Designing a minibinder against a DUF3572 domain-containing protein from Paracoccaceae

This site mixes two kinds of chemistry on a mostly helical surface. Leucine, alanine, valine and proline offer nonpolar packing, while aspartate and glutamine lie among them and need water or a polar partner. A binder has to cover the first group without stranding the second. All structures and binding effects here are computational predictions, with no experimental measurement behind them.

Target sequence: MAPRRDSSLTLSEAETVALQALDYIAGTDDLLHVFVNATGIEAARLPGAAQDPEFLAAVLDFVLMDDAWVLGCAEAAGIVPEAVPRARAALPGGTLPNWT

Starting binder: SEEERREFRRRLRRIFREFFRRYGRRRPEYREAYREFAEEVLEAIDRGELNEETFEELLERLFDDIEKWSIAISIVVVLLRNEREFRELLRRR

Modelled complex:
């Protein structure tokens, strides 16, 4: 069997990428403040939110707003940059129409 | 059981030490808040009192401003990625 040519991710793999993106945001001072203001997340809700696929999808939506953030996240996590949008596609709402 | 709790505590202590090595060098201004949080989590395990509610209360109390949330987020991410028993603990309660 030839190797898979598309690079679709499982739900578990996508959630891992989203957690890595969240960690990147947390370690980048400018991004953390913007992210918290945009999502309204509170510290007490972090354990539940970090396990919620809808929240993890929002994390990836945030990172995907800027190519530099995607690249920074990918480098920090040791993954290819294309894994970030692929992870988003595997999470809730990822099959919605592409829009510019 | 007591043995399972002791083993869980030991694994979390190792995760907290590894996290502190990496993160504490980058953000030395938050070392004390992190140290206090780690100690309280380990003490809660010793008392058999750690669950989702008590963990969230610790996060809220010890990371009470947005600048400290970088530590809280990173801790939660590390624990969720590296400790299956921790994920199960939070889900049950």
């Amino acid at each position: 069997m030839a190797p898979r040519r598309d690079s679709s991710l499982t739900l578990s793999e996508a959630e891992t990428v989203a957690l890595q993106a969240l960690d990147y945001i947390a370690g980048t001072d400018d991004l953390l403040h913007v992210f918290v203001n945009a999502t309204g997340i509170e510290a007490a809700r972090l354990p539940g939110a970090a396990q919620d696929p809808e929240f993890l999808a929002a994390v990836l939506d945030f990172v995907l707003m800027d190519d530099a953030w995607v690249l920074g996240c990918a480098e920090a996590a040791g993954i290819v940059p294309e894994a970030v949008p692929r992870a988003r596609a595997a999470l809730p709402g990822g099959t919605l129409p592409n829009w510019t | 059981s007591e043995e399972e709790r002791r083993e869980f505590r030991r694994r979390l202590r190792r995760i907290f030490r590894e996290f502190f090595r990496r993160y504490g060098r980058r953000r030395p201004e938050y070392r004390e808040a992190y140290r206090e949080f780690a100690e309280e989590v380990l003490e809660a395990i010793d008392r058999g009192e750690l669950n989702e509610e008590t963990f969230e209360e610790l996060l809220e109390r010890l990371f009470d401003d947005i600048e400290k949330w970088s530590i809280a987020i990173s801790i939660v991410v590390v624990l969720l990625r590296n400790e299956r028993e921790f994920r199960e603990l939070l889900r049950r309660r």

The 93-residue binder meets the target mainly through helix 4, with help from helix 3. Each mutant is built on the working design, the best so far, and compared with it. All replacements are in the binder.

Mutant 1. E56R/L80Q/R81L improves the modelled interface. Binder Leu81 packs on target Thr16 and Leu19, where arginine lay against Leu19 and Gln20. Gln80 keeps the old leucine's contacts with target Ala50 and Gln51 and adds Leu19, while Arg56 gives up the glutamate's packing on target Ala44 and Pro47. The pose shifts, bringing binder Phe63 onto target Leu46 and Pro47. Leucine plausibly suits the nonpolar patch better than arginine, though the credit cannot be divided. This becomes the working design.

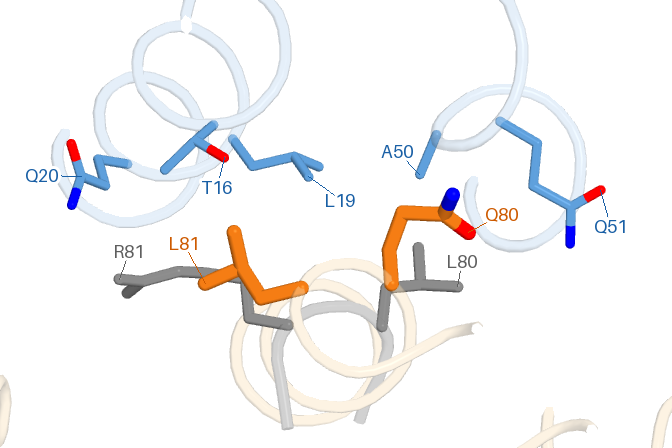
L80Q and R81L near target Thr16, Leu19, Gln20, Ala50 and Gln51, with old side chains gray, new ones orange and target residues blue. Here and below, any dashes link polar atoms that lie close in one sampled model; only those that persist from model to model count as bonds in the text.

Mutant 2. W69M/V76I is a poorer predicted binder. Binder Trp69 rested on target Ala43, and the flexible methionine also reaches Leu32, Ile41 and Glu42. Ile76 adds target Leu46 to the valine's Pro47 contact. However, the pose moves and binder Phe63 leaves Pro47, so the wider reach may come at the expense of neighboring packing.

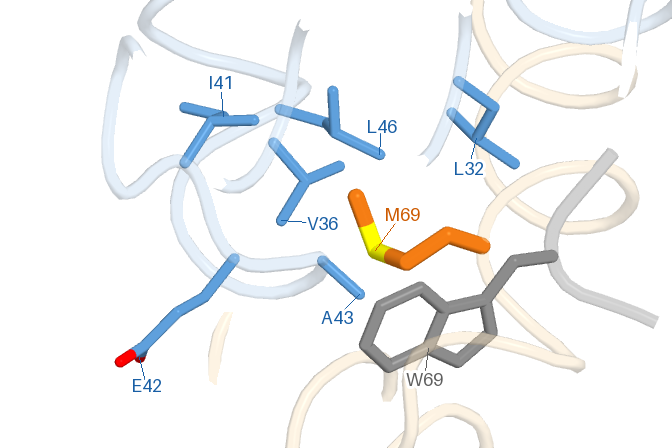
W69M with target Leu32, Val36, Ile41, Glu42, Ala43 and Leu46.

Mutant 3. Y23F/R84I brings a large predicted loss. Binder Tyr23 hydrogen-bonds to target Gln20, whereas phenylalanine lacks the hydroxyl and makes no lasting contact. Position 84 has no steady target partner as either residue. The missing bond is a likely cause, although an indirect effect of Ile84 cannot be excluded.

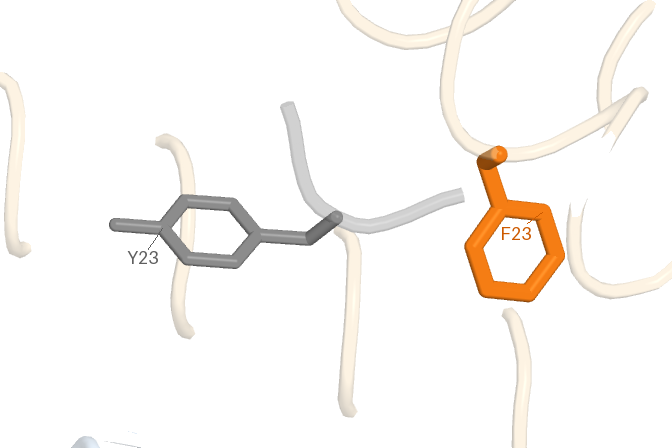
Y23F, with the old binder laid onto the new pose and no target residue close enough to draw.

Mutant 4. With I15L/V76I, the modelled interface deteriorates sharply. Binder position 15 stays clear of the target, and Ile76 packs on target Pro47 just as valine did. The contacts do not explain the loss.

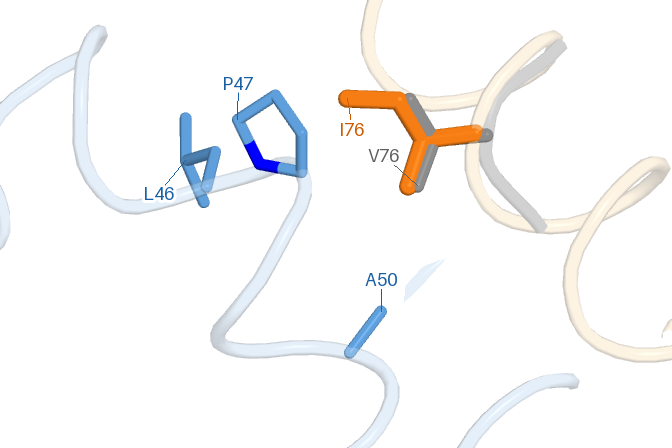
V76I beside target Leu46, Pro47 and Ala50.

Mutant 5. L58V/W69M/S70G is less likely to bind, by the model. Binder Met69 spreads from target Ala43 to Val36 and Glu42. Gly70, like serine, only grazes target Ala26 and Leu32, and position 58 has no stable contact. In the shifted pose, helix 3 gains packing around target Ala43, Ala44 and Pro47, but binder Phe63 loses Leu46 and Pro47, and binder Ile73 loses target Leu32. That appears to be a poor exchange.

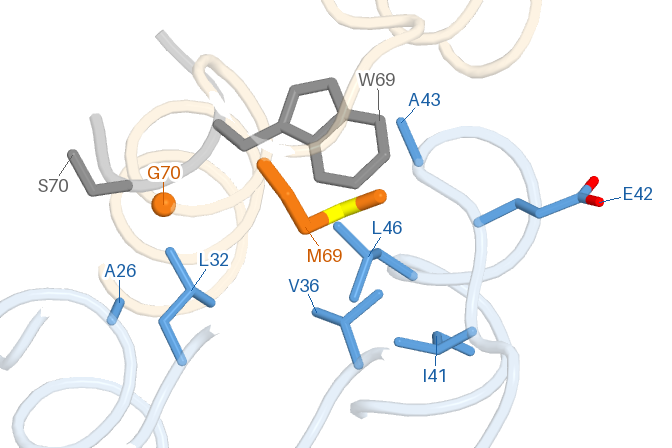
W69M and S70G with target Ala26, Leu32, Val36, Ile41, Glu42, Ala43 and Leu46.

Mutant 6. R13K/S70G/F86A is expected to be a much weaker binder. Binder positions 13 and 86 have no steady target contact before or after, and position 70 still just brushes target Ala26 and Leu32. Removing a large phenylalanine might loosen the binder's own fold, but the interface contacts offer no explanation.

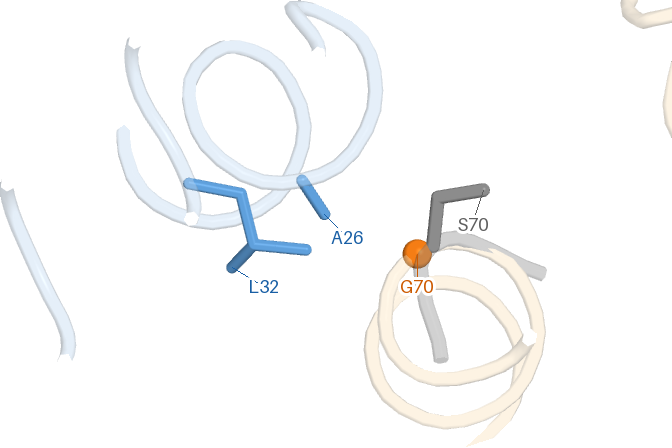
S70G beside target Ala26 and Leu32.

Mutant 7. R25L/S70W/S74Y causes a steep predicted loss, and the model finds no reliable pose. Binder Ser70 lay close to target Ala26 and Leu32, Ser74 hydrogen-bonded to target Asp23, and Arg25 had no regular partner. Large aromatics in place of both serines may keep helix 4 from approaching the target.

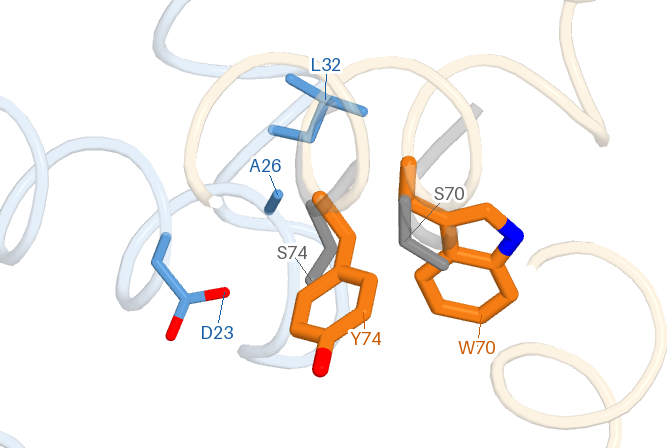
S70W and S74Y near target Asp23, Ala26 and Leu32.

Mutant 8. R25K/F63W/L81D is far less likely to bind, by the model, which cannot place it with confidence. Binder Phe63 had packed on target Ala43, Leu46 and Pro47, and Leu81 on target Thr16 and Leu19. Tryptophan may be too bulky for the first patch, and aspartate would bring a charge to the second. The conservative replacement at 25, away from steady contact, is a less obvious suspect.

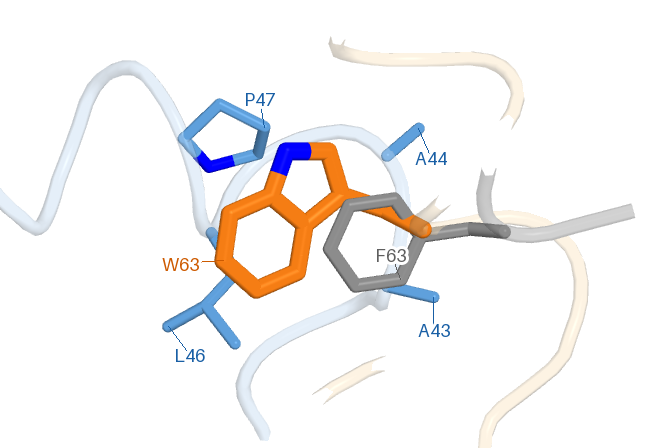
F63W with target Ala43, Ala44, Leu46 and Pro47.

Mutant 9. S74R/V77N/Q80H makes a much poorer predicted binder, with no dependable pose. The original residues line helix 4: Ser74 bonds to target Asp23, Val77 packs on Leu19, Leu22 and Asp23, and Gln80 on Leu19, Ala50 and Gln51. Arginine could pair with aspartate in principle but may not fit here, and asparagine is a poor chemical match for the target's leucines.

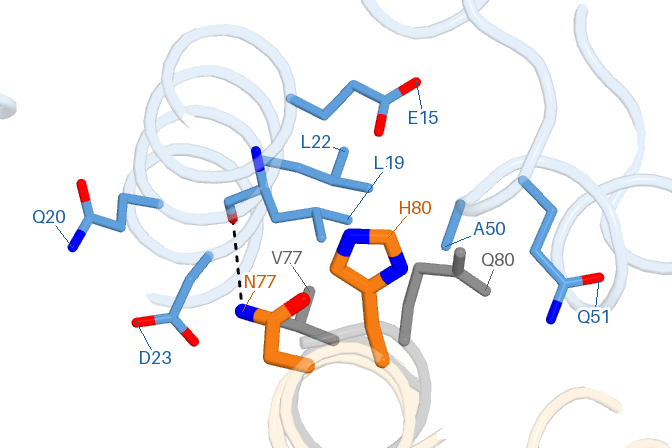
Q80H and V77N among target Glu15, Leu19, Gln20, Leu22, Asp23, Ala50 and Gln51.

Mutant 10. A44L/S70G yields a predicted gain. Binder position 44, in helix 2, has no steady target contact, and Gly70 skims target Ala26 and Leu32 as serine did. The new packing appears elsewhere: binder Phe19 on target Asp23, binder Tyr23 on target Ala77, and binder Arg27 on target Gly27. Leu44 may adjust the binder's internal packing, or glycine may allow a closer approach. Glycine also appeared in mutants 5 and 6, so it does not ensure a gain. Both replacements join the working design.

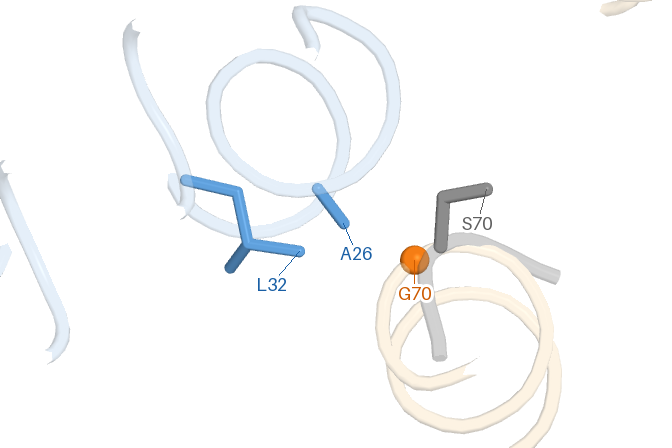
S70G with target Ala26 and Leu32.

Mutant 11. V76I/R84I makes the modelled interface deteriorate greatly. Binder position 76 still packs on target Pro47, and position 84 remains without a steady partner. Farther off, binder Arg27 loses its salt bridge and backbone hydrogen bond to target Asp23. That may account for the loss, but how the replacements cause it is unclear.

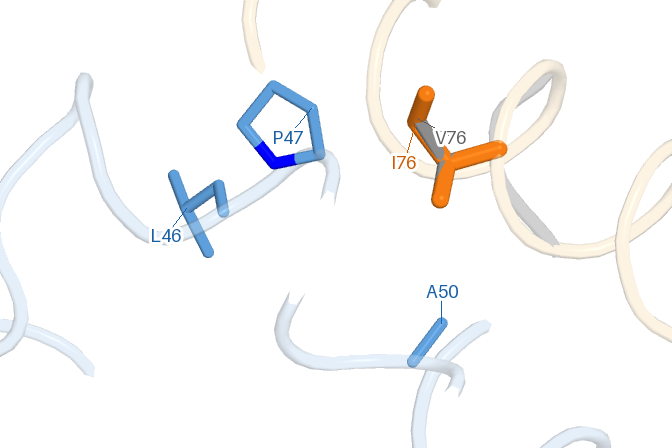
V76I near target Leu46, Pro47 and Ala50.

Mutant 12. W69M/V76I, on the updated working design, is expected to bind much more weakly. Binder Trp69 covers target Val36, Ala43 and Leu46; methionine trades Leu46 for Ile41 and Glu42, while Ile76 picks up Leu46. Binder Phe19 leaves target Asp23, and binder Tyr23 loses target Gln20 and Ala77. Extra packing at one side of the site seems not to compensate for releasing helix 1 at the other.

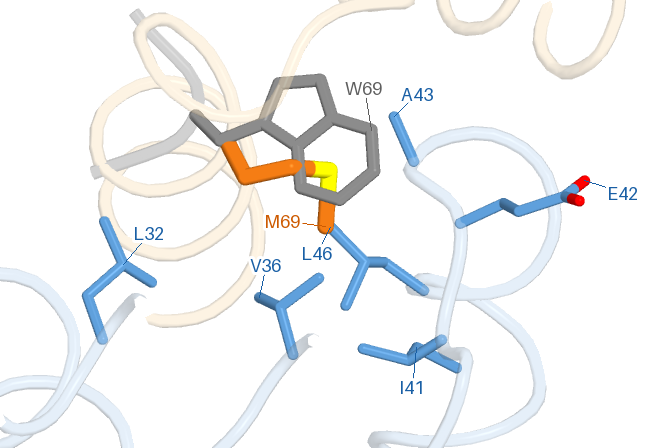
W69M among target Leu32, Val36, Ile41, Glu42, Ala43 and Leu46.

Mutant 13. For F19M/L59Y/S74D the predicted loss is large, and the pose is uncertain. Binder Phe19 and Ser74 both met target Asp23, and Leu59 packed on target Pro47. Asp74 would put a negative charge where serine bonded to an acid, making repulsion plausible. The lost ring at 19 and added bulk at 59 may also contribute.

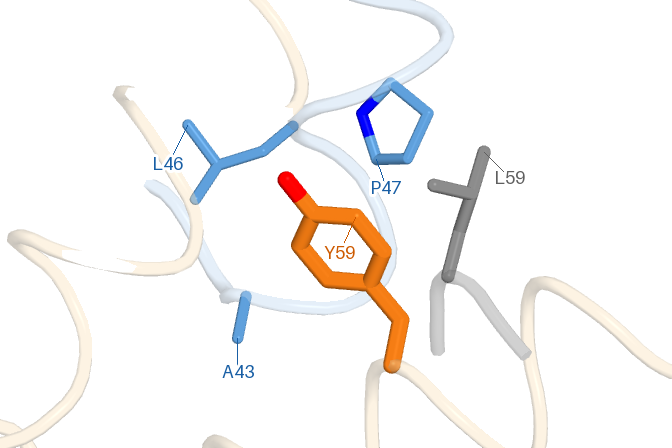
L59Y beside target Ala43, Leu46 and Pro47.

Mutant 14. F63V/W69M/G70I is expected to be a weaker binder. Binder Val63 loses the phenylalanine's hold on target Leu46 and Pro47. Met69 drops Leu46 but adds target Leu32, Ile41 and Glu42, and Ile70 packs on Leu32, which glycine hardly reached. As the pose shifts, helix 3 gains contacts with target Ala44 and Pro47, while binder Tyr23 and Arg27 lose hydrogen bonds to target Gln20 and Asp23. The new packing may offset only part of the damage.

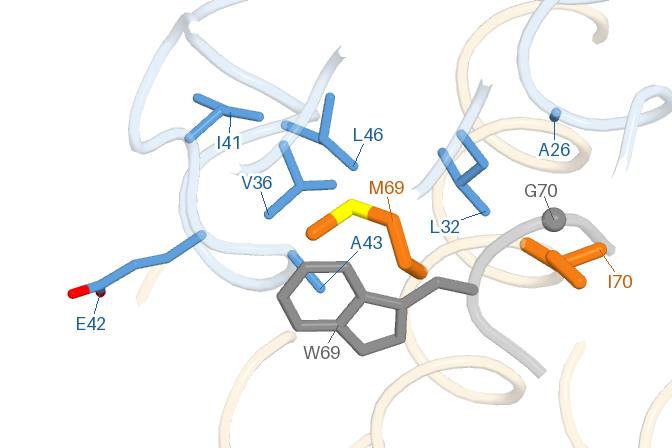
W69M and G70I with target Ala26, Leu32, Val36, Ile41, Glu42, Ala43 and Leu46.

Mutant 15. Y23F/R84I, now on the Leu44/Gly70 background, is a far poorer predicted binder. Binder Phe23 keeps neither the tyrosine's bond to target Gln20 nor its packing on target Ala77, and Ile84 finds no partner. Binder Arg27 also lets go of target Asp23 and Gly27. The hydroxyl may help seat this whole edge, although Arg27 also lost Asp23 in mutant 11, which shares only R84I.

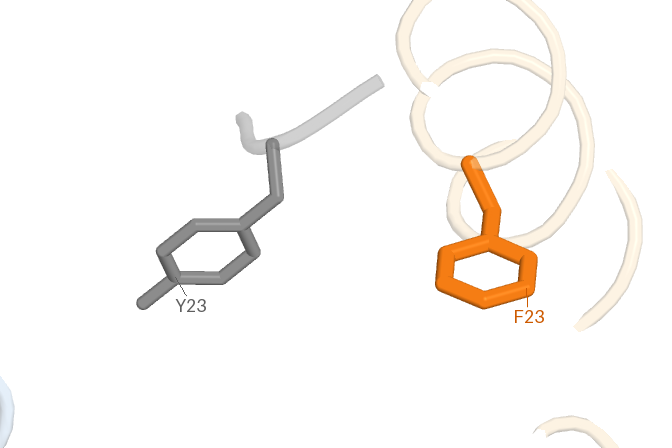
Y23F, with the earlier binder superimposed on the new pose and no target residue near enough to show.

Mutant 16. R26H/F63V/W69M leaves the design much less likely to bind, by the model. Binder Arg26 lightly touched target Tyr24, Thr28 and Ala76; histidine has no steady contact. Val63 meets target Ala43 instead of Leu46 and Pro47, and Met69 exchanges target Val36 for Ile41 and Glu42. The pose shifts and binder Arg27 gains a salt bridge to target Asp29, but binder Phe19 and Tyr23 lose their contacts. The two aromatics may help hold the orientation that keeps helix 1 engaged.

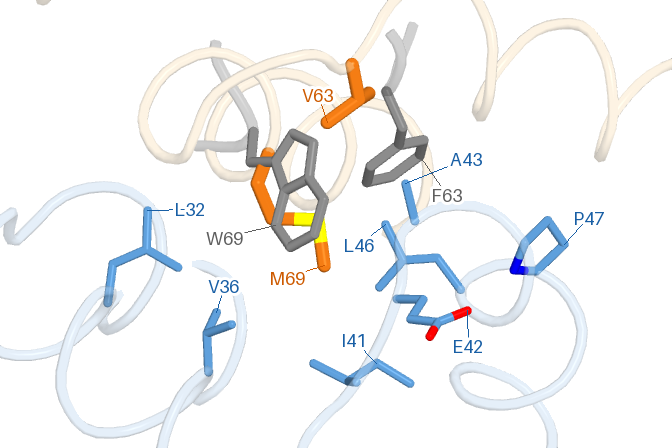
W69M and F63V with target Leu32, Val36, Ile41, Glu42, Ala43, Leu46 and Pro47.

Mutant 17. F63Y/I73L produces a severe predicted loss, with no trustworthy pose. Binder Phe63 had covered target Leu46 and Pro47, and Ile73 sat among target Leu22, Ala26, Leu32 and Leu46. Tyrosine adds a hydroxyl in nonpolar surroundings, and leucine moves the side chain's branch point. Either could upset a close fit.

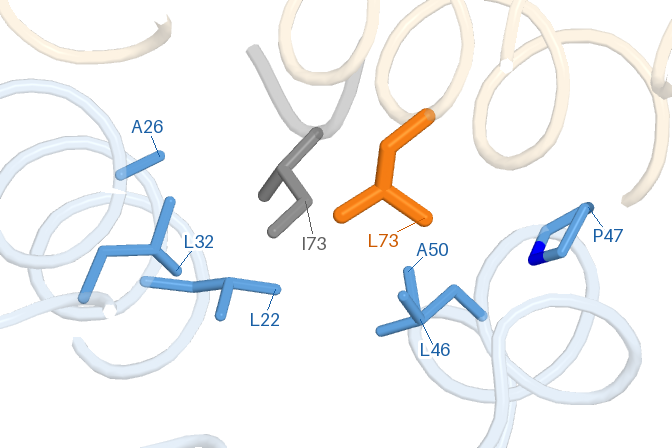
I73L, with the mutant laid onto the earlier pose, among target Leu22, Ala26, Leu32, Leu46, Pro47 and Ala50.

Mutant 18. Under F63M/Q80L, the modelled interface deteriorates markedly. Binder Met63 touches target Ala43 in place of Leu46 and Pro47, while Leu80 keeps the glutamine's partners, target Leu19, Ala50 and Gln51. Binder Phe19, Tyr23 and Arg27 each lose a contact too. The missing ring is the more visible suspect, though Leu80 may share responsibility.

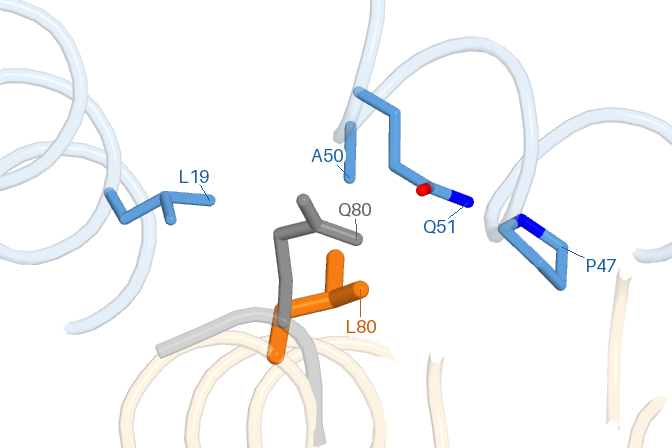
Q80L near target Leu19, Pro47, Ala50 and Gln51.

Mutant 19. F19H/L81I/R87K is expected to be a substantially weaker binder. Binder His19 hydrogen-bonds to target Asp23, where phenylalanine packed, but binder Arg27 loses its links to Asp23 and target Gly27. Ile81 retains target Leu19 and loses Thr16, and position 87 has no steady contact. Histidine may compete with Arg27 for the aspartate, so the new bond need not be a net benefit.

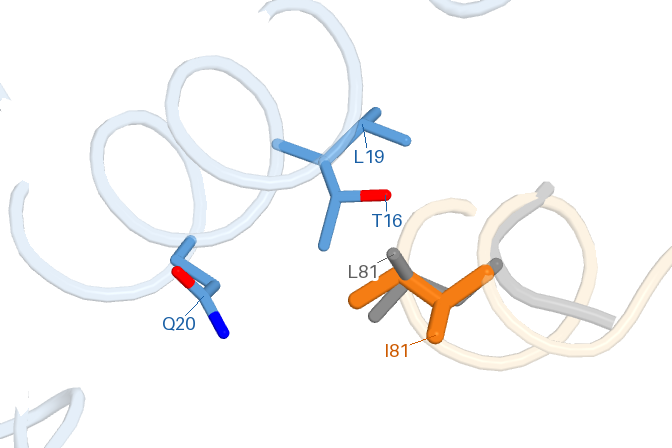
L81I with target Thr16, Leu19 and Gln20.

The best design overall is mutant 10, which carries A44L/E56R/S70G/L80Q/R81L. It is a far better predicted binder than the start, and its modelled interface is confident.

Final binder: SEEERREFRRRLRRIFREFFRRYGRRRPEYREAYREFAEEVLELIDRGELNEETFRELLERLFDDIEKWGIAISIVVVLQLNEREFRELLRRR

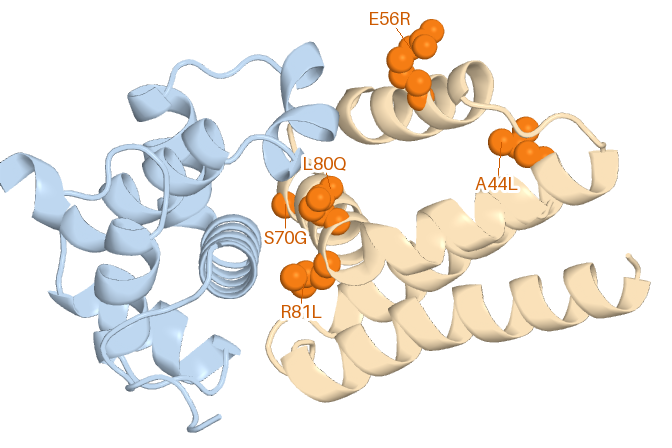
The final complex, with the target pale blue, the binder pale orange and side chains that differ from the start as orange spheres.

The predictions favor a closely fitted nonpolar core with a polar edge. Every replacement came with others, so preferences at single positions remain inferences. In the core, binder Ile73 and Val77 supply branched side chains for the target surface around Leu19, Leu22, Ala26 and Leu32. Leu59, Phe63 and Val76 cover target Pro47, and Trp69 lies on target Val36, Ala43 and Leu46. Farther along helix 4, Gln80 meets target Leu19, Ala50 and Gln51, and Leu81 covers target Thr16 and Leu19.

At the polar edge, the predictions favor hydrogen-bond donors. Target Asp23 takes a bond from the small binder Ser74 and a salt bridge from Arg27, with Phe19 packed alongside. Binder Tyr23 bonds to target Gln20, and Tyr30 to the backbone of target Ala26. Glycine at binder position 70 and leucine at 44 are favored as a pair, apparently through an indirect effect.

The predictions argue against bulk or charge at binder position 74, aspartate at 81, asparagine at 77 and tryptophan at 70. Every mutant that replaces Phe63 or Trp69, or carries Ile76 or Ile84, is also a predicted loss. Even conservative replacements call for a check of the whole interface, because local packing can grow while the bonds to target Gln20 and Asp23 are lost.